Fitting a nanobody to a DUF1349 protein

The surface this nanobody covers on its target, a DUF1349 domain-containing protein, is a patchwork of strands and loops where aromatic rings and leucines lie among acidic side chains. All the structures and binding effects described here are computed, and none has been measured.

The target sequence: MDWYNEPAEWSETDDRLTVAVEGDTDFWRHTLHDFVADDAHFYHRDVSGDFTATVKLTGDYAAQYDQAGLMVREDETTWVKCGVELLDGVQQAGAVITRDASDWSVLPLAEDPDSVWIQVERIGSAVEVSYSLDGEAFMLLRQGYLSDAETLRVGPMAAAPQGEGFEVVFENFSVT

The starting nanobody: EVQLVESGGGLVQAGGSLRLSCVASGIDIDMLFPAWYRQPPGNERDWVATIYRKAAYYADSVKGRFTVSRDNAKNTLYLQMNSLEPEDTATYYCWDYYRQIWGQGTLVTVSS

Folding the sequences together gives this model.
Amino acid sequence: MDWYNEPAEWSETDDRLTVAVEGDTDFWRHTLHDFVADDAHFYHRDVSGDFTATVKLTGDYAAQYDQAGLMVREDETTWVKCGVELLDGVQQAGAVITRDASDWSVLPLAEDPDSVWIQVERIGSAVEVSYSLDGEAFMLLRQGYLSDAETLRVGPMAAAPQGEGFEVVFENFSVT
Amino acid sequence: EVQLVESGGGLVQAGGSLRLSCVASGIDIDMLFPAWYRQPPGNERDWVATIYRKAAYYADSVKGRFTVSRDNAKNTLYLQMNSLEPEDTATYYCWDYYRQIWGQGTLVTVSS
């Protein structure tokens, strides 16, 4: 596993990654206002063919747009980020699929969950994003076309576009 | 309730300047992802300017002439419009990206 935009402070044990997410970081391309950001944190490895990636997120989300989850990435213009994003004090299950330009979806989560499980599945050229509040029952959030590339980078992602940063814990990141 | 209220519009000669204000209420402006849009008479709303992180972004038609800024202490977004052209005649709106809410607008008329 390697970092794209390594955070200054992080630690890893066998099944737990703890990240101090840096402020003023984001992944976004063009949509509405034609800006590009590619300076948020991505901890990744190469995965060929179809896969399912899953992680449990526990984030101390504090500022608007604080976010953490998973990324599947071909290159700077072709990626999906998905996970939890804080909007108006409410955690959202969210996904951004980017193919030259970003396409954003969010869904408010009830009862301010302590932890959220995020799952992204690659099926051929498509990706499917699902979330769970209990780690067992997953609900589909988003399906979309991503890439024909045989090998993609996959792993934990976090960003703090407007805030000063926050802490997130990724538990049991797995790819099958 | 979150509200955005624009002011500062008016009649100005070509080559002149105006400064528009958008005051946020019910929320701190630093919780917004704000933008300026404009609607020329009989046309659709067009994007004008946005503040994203530490930078301002502009539509090509206003780049170099307009400046967007934010004053958190006054809970206000500004649009400084210089070197105004008749084509800048429009109702100018303040908008928040996430909430999809608009202000009531302020009319700018640029005469030749």

Residues are numbered sequentially along each chain, not by an antibody scheme. Each mutant is built from, and compared with, the best design so far, called the parent sequence.

Does T50A strengthen the binder's hold on the target? No, predicted binding stays roughly where it was, and the parent sequence stands. Thr50, in the binder's CDR2 loop, hydrogen-bonds to target His33. Alanine gives up that bond but still touches the ring, while binder Phe33 gains contact with the histidine and binder Trp95 loses it. These shifts may offset one another.

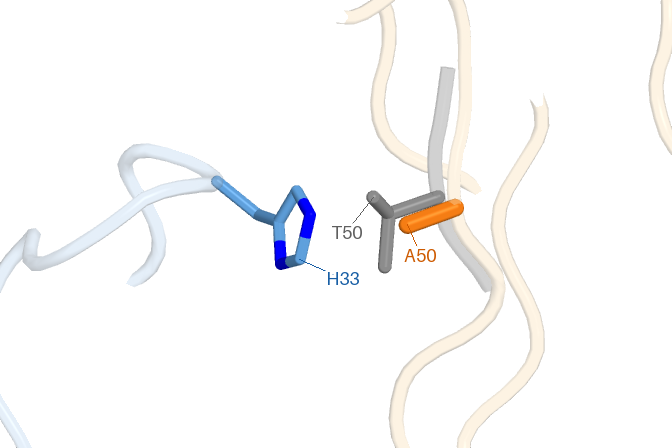
T50A beside target His33, with the old side chain in gray, the new one in orange and the target in blue. The close-ups each come from a single predicted structure, whose polar contacts are dashed; some don't hold up in repeat predictions, and the text doesn't count them.

Is A55K an improvement? No, it is a large predicted regression. Ala55 in CDR2 has no steady contact with the target, and with lysine there the nanobody cannot be placed reliably. The contacts do not explain why.

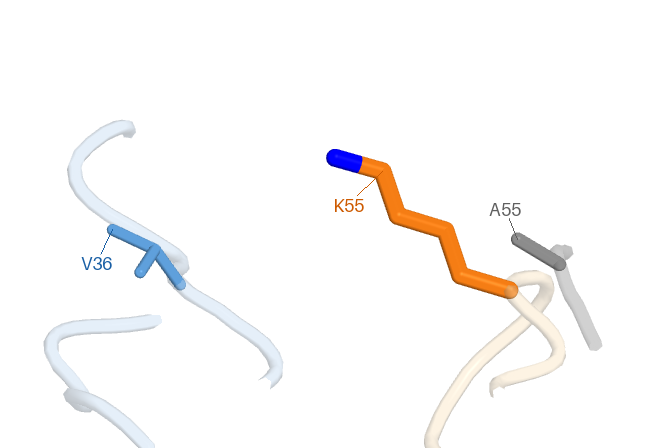
A55K shown with target Val36.

Would L32R+R53Y+Y98N be worth keeping? No, modelled binding declines sharply, with no dependable bound structure. Binder Leu32 only grazes the target, but Arg53 forms salt bridges with target Asp24 and Asp39, and binder Tyr98 rests on target Leu87 and Asp88. Losing the charge pairing or the ring could each be costly.

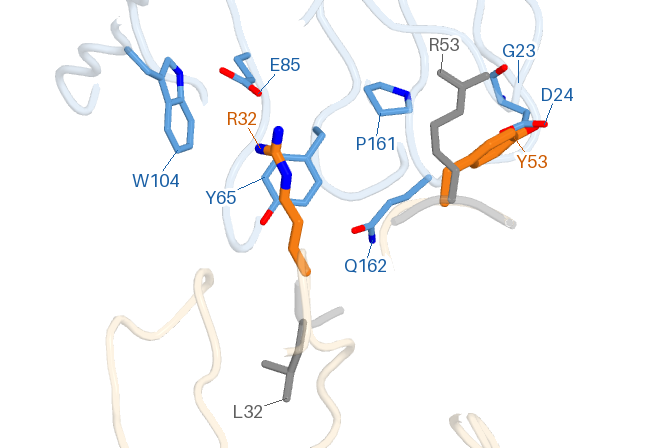
R53Y and L32R laid onto the parent's pose, with target Asp24, Tyr65 and Gln162.

Does Y52R+Y57M+Y98S tighten the binder's grip? No, predicted binding gets much weaker, and no convincing pose emerges. Three binder tyrosines go at once: Tyr52 hydrogen-bonds to target Asp26, Tyr57 joins it against target Phe35, and Tyr98 hydrogen-bonds to target Gln92. The damage cannot be assigned to any one mutation.

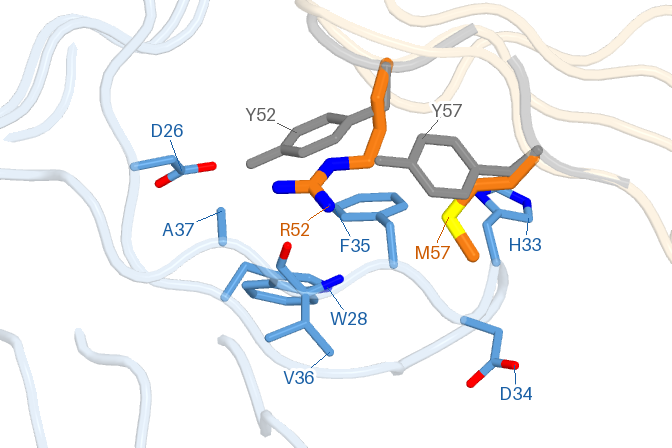
Y52R and Y57M laid onto the parent's pose, with target Asp26, Phe35 and Ala37.

Does T50A+A56T represent an improvement? No, it is a steep computed regression that leaves the binder's position uncertain. T50A alone changes little in this parent sequence, which points to A56T or the combination. Binder Ala56 makes no steady target contact, so the branched threonine may instead disturb the shape of CDR2.

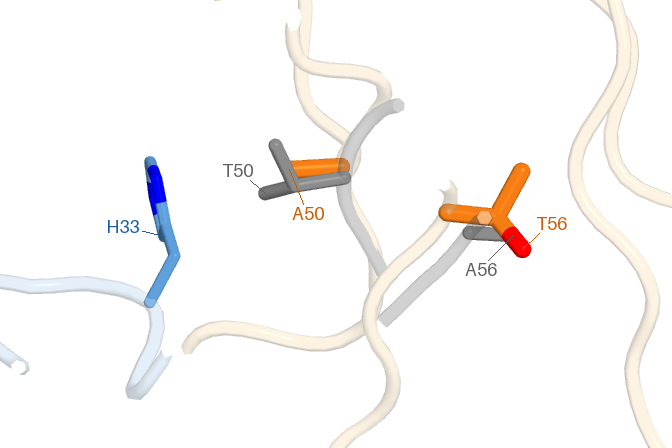
T50A and A56T laid onto the parent's pose, with target His33.

If R53S+Y97K+Y98P were adopted, would it help? No, binding is expected to fall a long way, and no reliable complex results. The binder gives up the charge of Arg53 and both CDR3 tyrosines, including Tyr97, which lies against target Leu32 and Trp104. Lysine seems a poor match for that greasy patch, and proline may distort the loop.

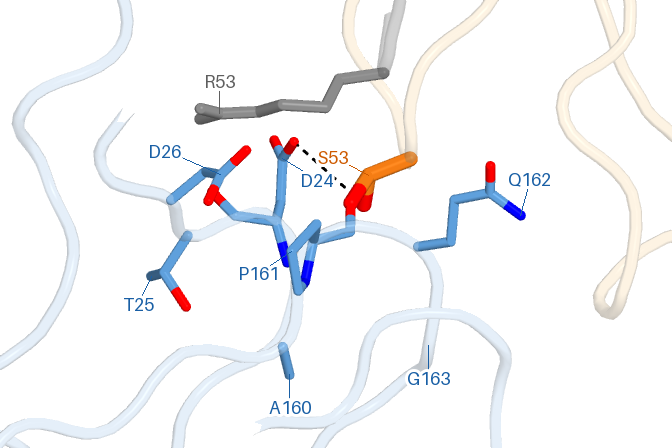
R53S with target Asp24, Thr25 and Asp26.

Does Y98D strengthen binding? No, predicted binding gets weaker, and the pose becomes doubtful. Binder Tyr98 covers target Leu87 and Asp88 and bonds to target Gln92. Aspartate removes the ring and would put a negative charge near Asp88, a likely source of repulsion.

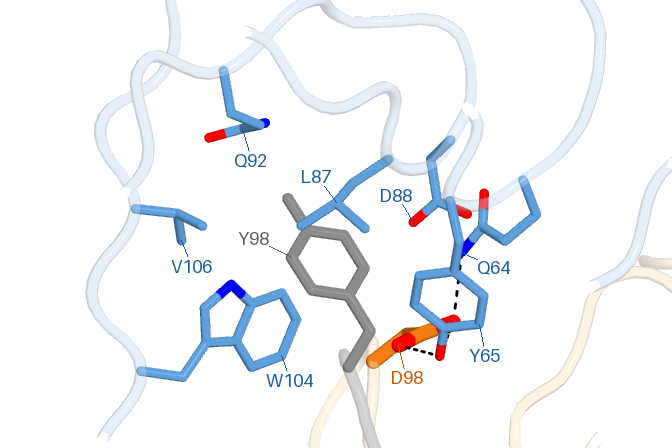
Y98D with target Leu87, Asp88, Gln92 and Trp104.

Is F33W+Y52L+A55K a step forward? Yes, it is a predicted improvement and becomes the parent sequence. In CDR1, Phe33 touches target Phe35 and Tyr65; the larger tryptophan keeps both, reaches target Trp28 and His33, and hydrogen-bonds to that histidine. Binder Leu52 trades the tyrosine's contacts, including its bond to target Asp26, for packing against target Gln162.

Binder Lys55 now forms a salt bridge with target Asp39 and bonds to the backbone of target Asp24, a bond that binder Arg53 loses. Since A55K alone does so badly, its effect appears to depend on its neighbours. Perhaps the smaller residue at 52 makes room for it.

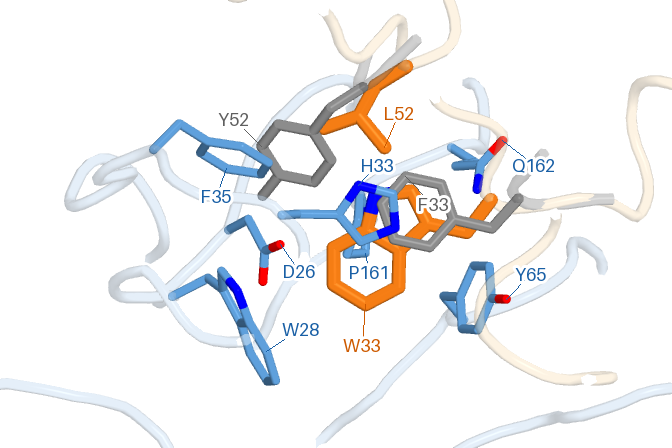
F33W and Y52L with target Trp28, His33, Phe35, Tyr65 and Gln162.

Would D30G+W33Y be worth adopting? No, computed binding declines greatly. Binder Asp30 only brushes the target, and glycine makes no steady contact. Tyrosine at binder position 33 still meets target His33, Phe35 and Tyr65, but loses target Trp28 and the hydrogen bonds to His33. The smaller ring is a plausible cause, though glycine may also loosen CDR1.

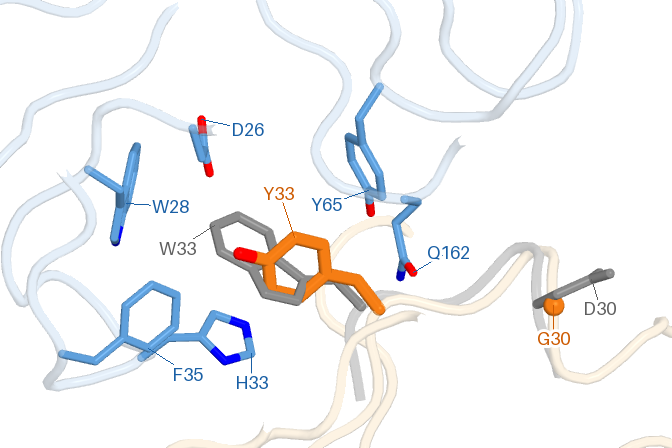
W33Y and D30G with target Trp28, His33, Phe35 and Tyr65.

Does T50N+Y97L+Y98R give a firmer hold? No, modelled binding is far weaker, with no trustworthy pose. Binder Thr50 bonds to target His33, while the two CDR3 tyrosines together cover target Trp28, Leu32, His33, Leu87, Asp88 and Trp104. Leucine and arginine probably cannot reproduce that broad ring packing, and asparagine may not fit at 50.

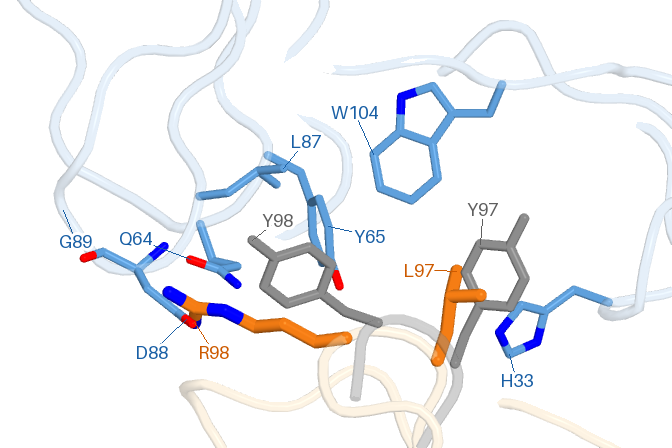
Y98R and Y97L laid onto the parent's pose, with target His33, Leu87, Asp88 and Trp104.

Does Y97F+Y98F+Q100T improve on the parent sequence? No, it is a predicted regression. Binder Phe97 keeps the tyrosine's partners, but Phe98 loses contact with target Asp88, and Thr100 lacks the glutamine's faint touch on target Leu32. Binder Lys54 also stops resting against target Asp24. The missing hydroxyl at 98 may matter, but it is not tested alone.

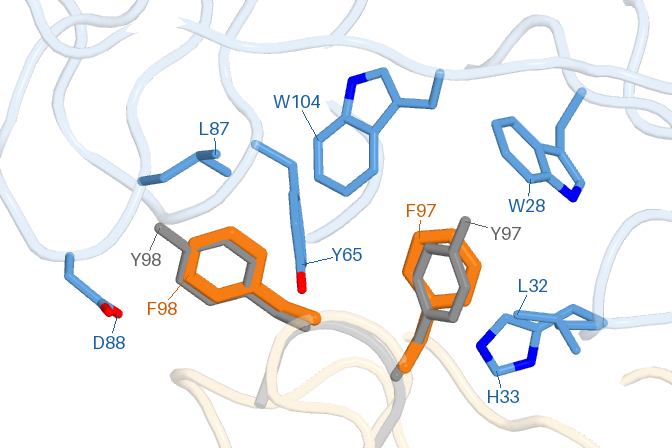
Y97F and Y98F with target Leu32, Leu87, Asp88 and Trp104.

Is Y57S worth keeping? No, expected binding drops steeply, and the binder has no clear placement. Tyr57 in CDR2 lies against target Phe35. Serine is probably too small to replace that meeting of aromatic rings.

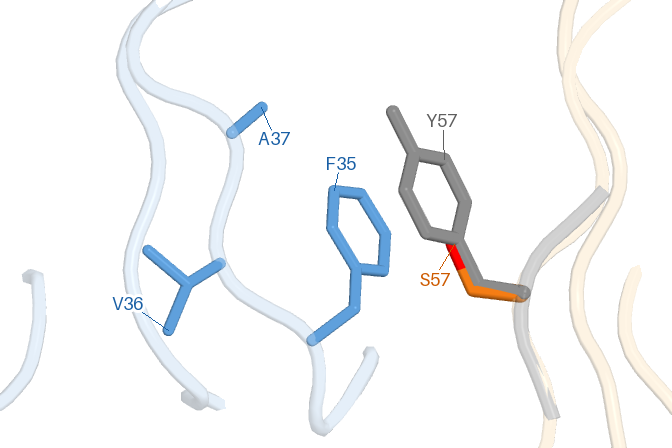
Y57S laid onto the parent's pose, with target Phe35, Val36 and Ala37.

Does L32N+W33F+Y57G strengthen the interaction? No, it is predicted to be much weaker, without a credible bound structure. Binder Leu32 bonds to target Gln162 through its backbone, which asparagine could in principle also do. The other mutations shrink or remove binder rings that meet target Phe35, so lost aromatic packing is a reasonable suspect.

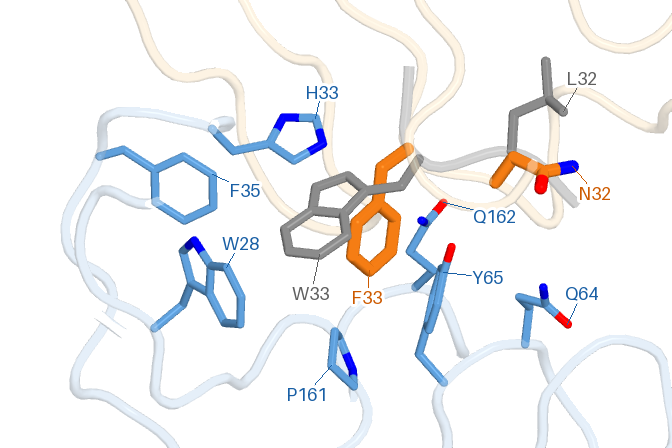
W33F and L32N laid onto the parent's pose, with target Trp28, His33, Phe35 and Gln162.

Is T50A an improvement in the current parent sequence? No, this time it is a large computed regression with an uncertain pose. Binder Thr50 now touches target Phe35 as well as bonding to target His33. The rearranged interface seems to rely on it more, a reminder that tolerance for a mutation need not carry over between backgrounds.

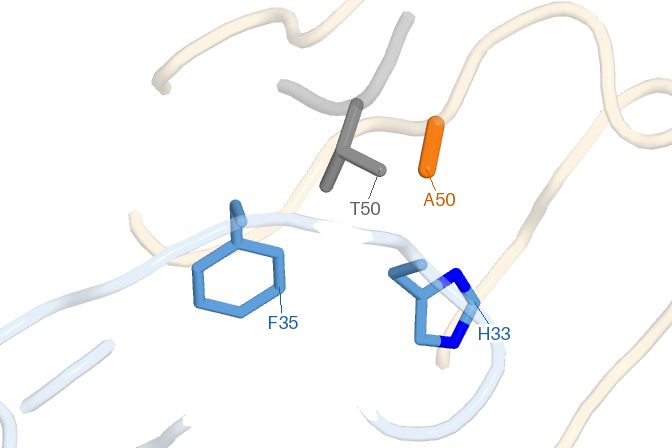
T50A with target His33 and Phe35.

Would Y97F alone be worth keeping? Yes, predicted binding improves, and the mutant becomes the parent sequence. Binder Phe97 meets target Trp28, Leu32, His33 and Trp104 just as tyrosine does, so the contacts do not explain the gain. This largely nonpolar patch may prefer a ring with no hydroxyl to bury. The earlier setback with Y97F+Y98F+Q100T therefore probably involves one or both of the other mutations.

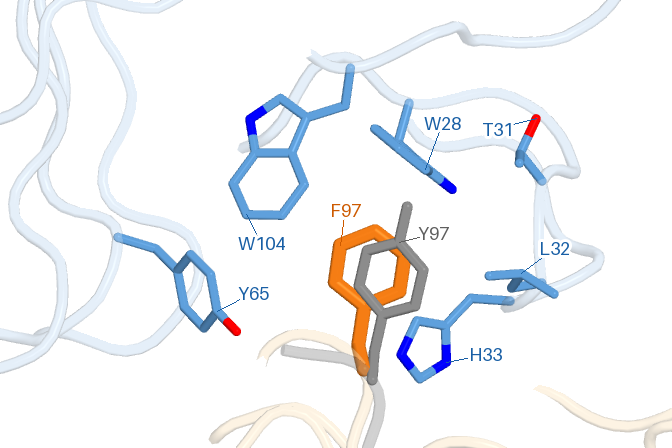
Y97F with target Trp28, Leu32, His33 and Trp104.

Does P34N make the binder hold on more tightly? No, modelled binding gets far weaker, and no reliable pose is found. Binder Pro34 only skims target His33 and Gln162, so its value may lie in keeping the backbone rigid beside binder Trp33.

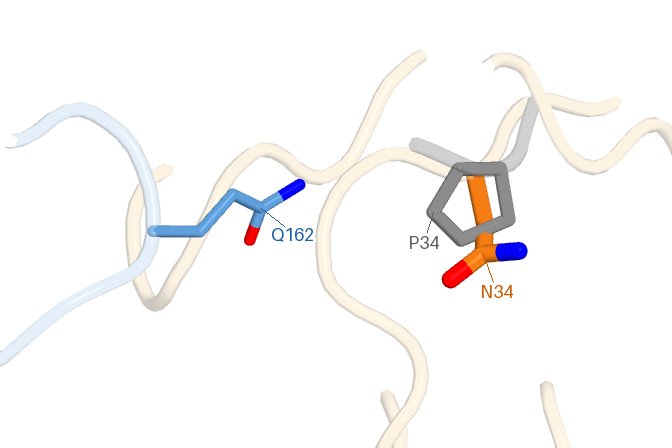
P34N laid onto the parent's pose, with target Gln162.

Does D30A+L52Q represent an improvement? Yes, predicted binding is better, and both mutations are kept. Binder Gln52 retains the leucine's packing against target Gln162 and adds a hydrogen bond to target Asp26, the original tyrosine's partner. Next door, binder Arg53 gains a backbone hydrogen bond to Gln162 and loses its packing against target Asp24. Binder Ala30 has no steady contact, though shedding a negative charge may help near an acidic target. Either mutation could contribute.

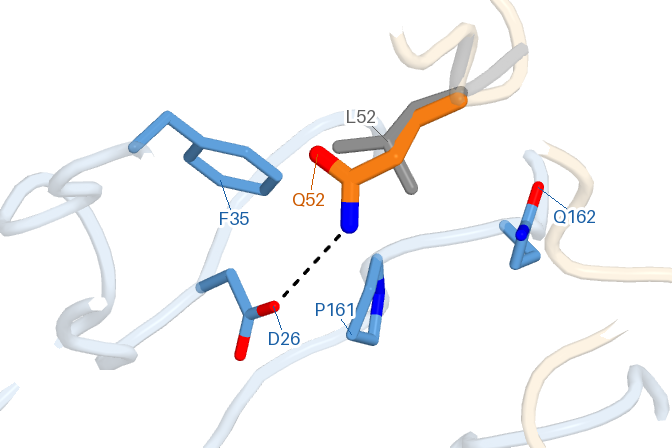
L52Q with target Asp26, Phe35, Pro161 and Gln162.

That mutant is the best design overall. It carries D30A+F33W+Y52Q+A55K+Y97F and is predicted to bind far better than the starting nanobody, with a confidently modelled interface.

The final sequence: EVQLVESGGGLVQAGGSLRLSCVASGIDIAMLWPAWYRQPPGNERDWVATIQRKKAYYADSVKGRFTVSRDNAKNTLYLQMNSLEPEDTATYYCWDFYRQIWGQGTLVTVSS

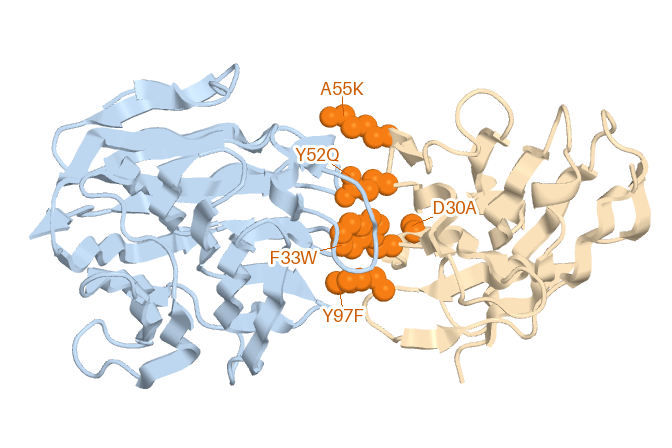
The final complex, with the target in pale blue, the binder in pale orange and side chains that differ from the start as orange spheres.

The predictions favor a binder with an aromatic centre. Tryptophan at binder position 33 spans target Trp28, His33, Phe35 and Tyr65, and phenylalanine at 97 suits the patch around target Leu32 and Trp104. Tyrosines are preferred at binder position 57, against target Phe35, and at 98, against target Leu87 and Asp88. Binder Thr50 supplies a small hydrogen-bonding partner for target His33, which the binder's Trp47 and Trp95 also flank.

Around that centre, the favored design answers the target's acids with polar and positive side chains: binder Gln52 for target Asp26, and binder Arg53, Lys55 and Arg99 for target Asp24, Asp39 and Asp88 respectively. Lys55 is favored only in company, having entered with F33W+Y52L. On the binder, the predictions argue against shrinking the rings at 33 and 57, placing an acid at 98, trimming Thr50 in the finished interface, or giving up Pro34 merely because it makes so little contact.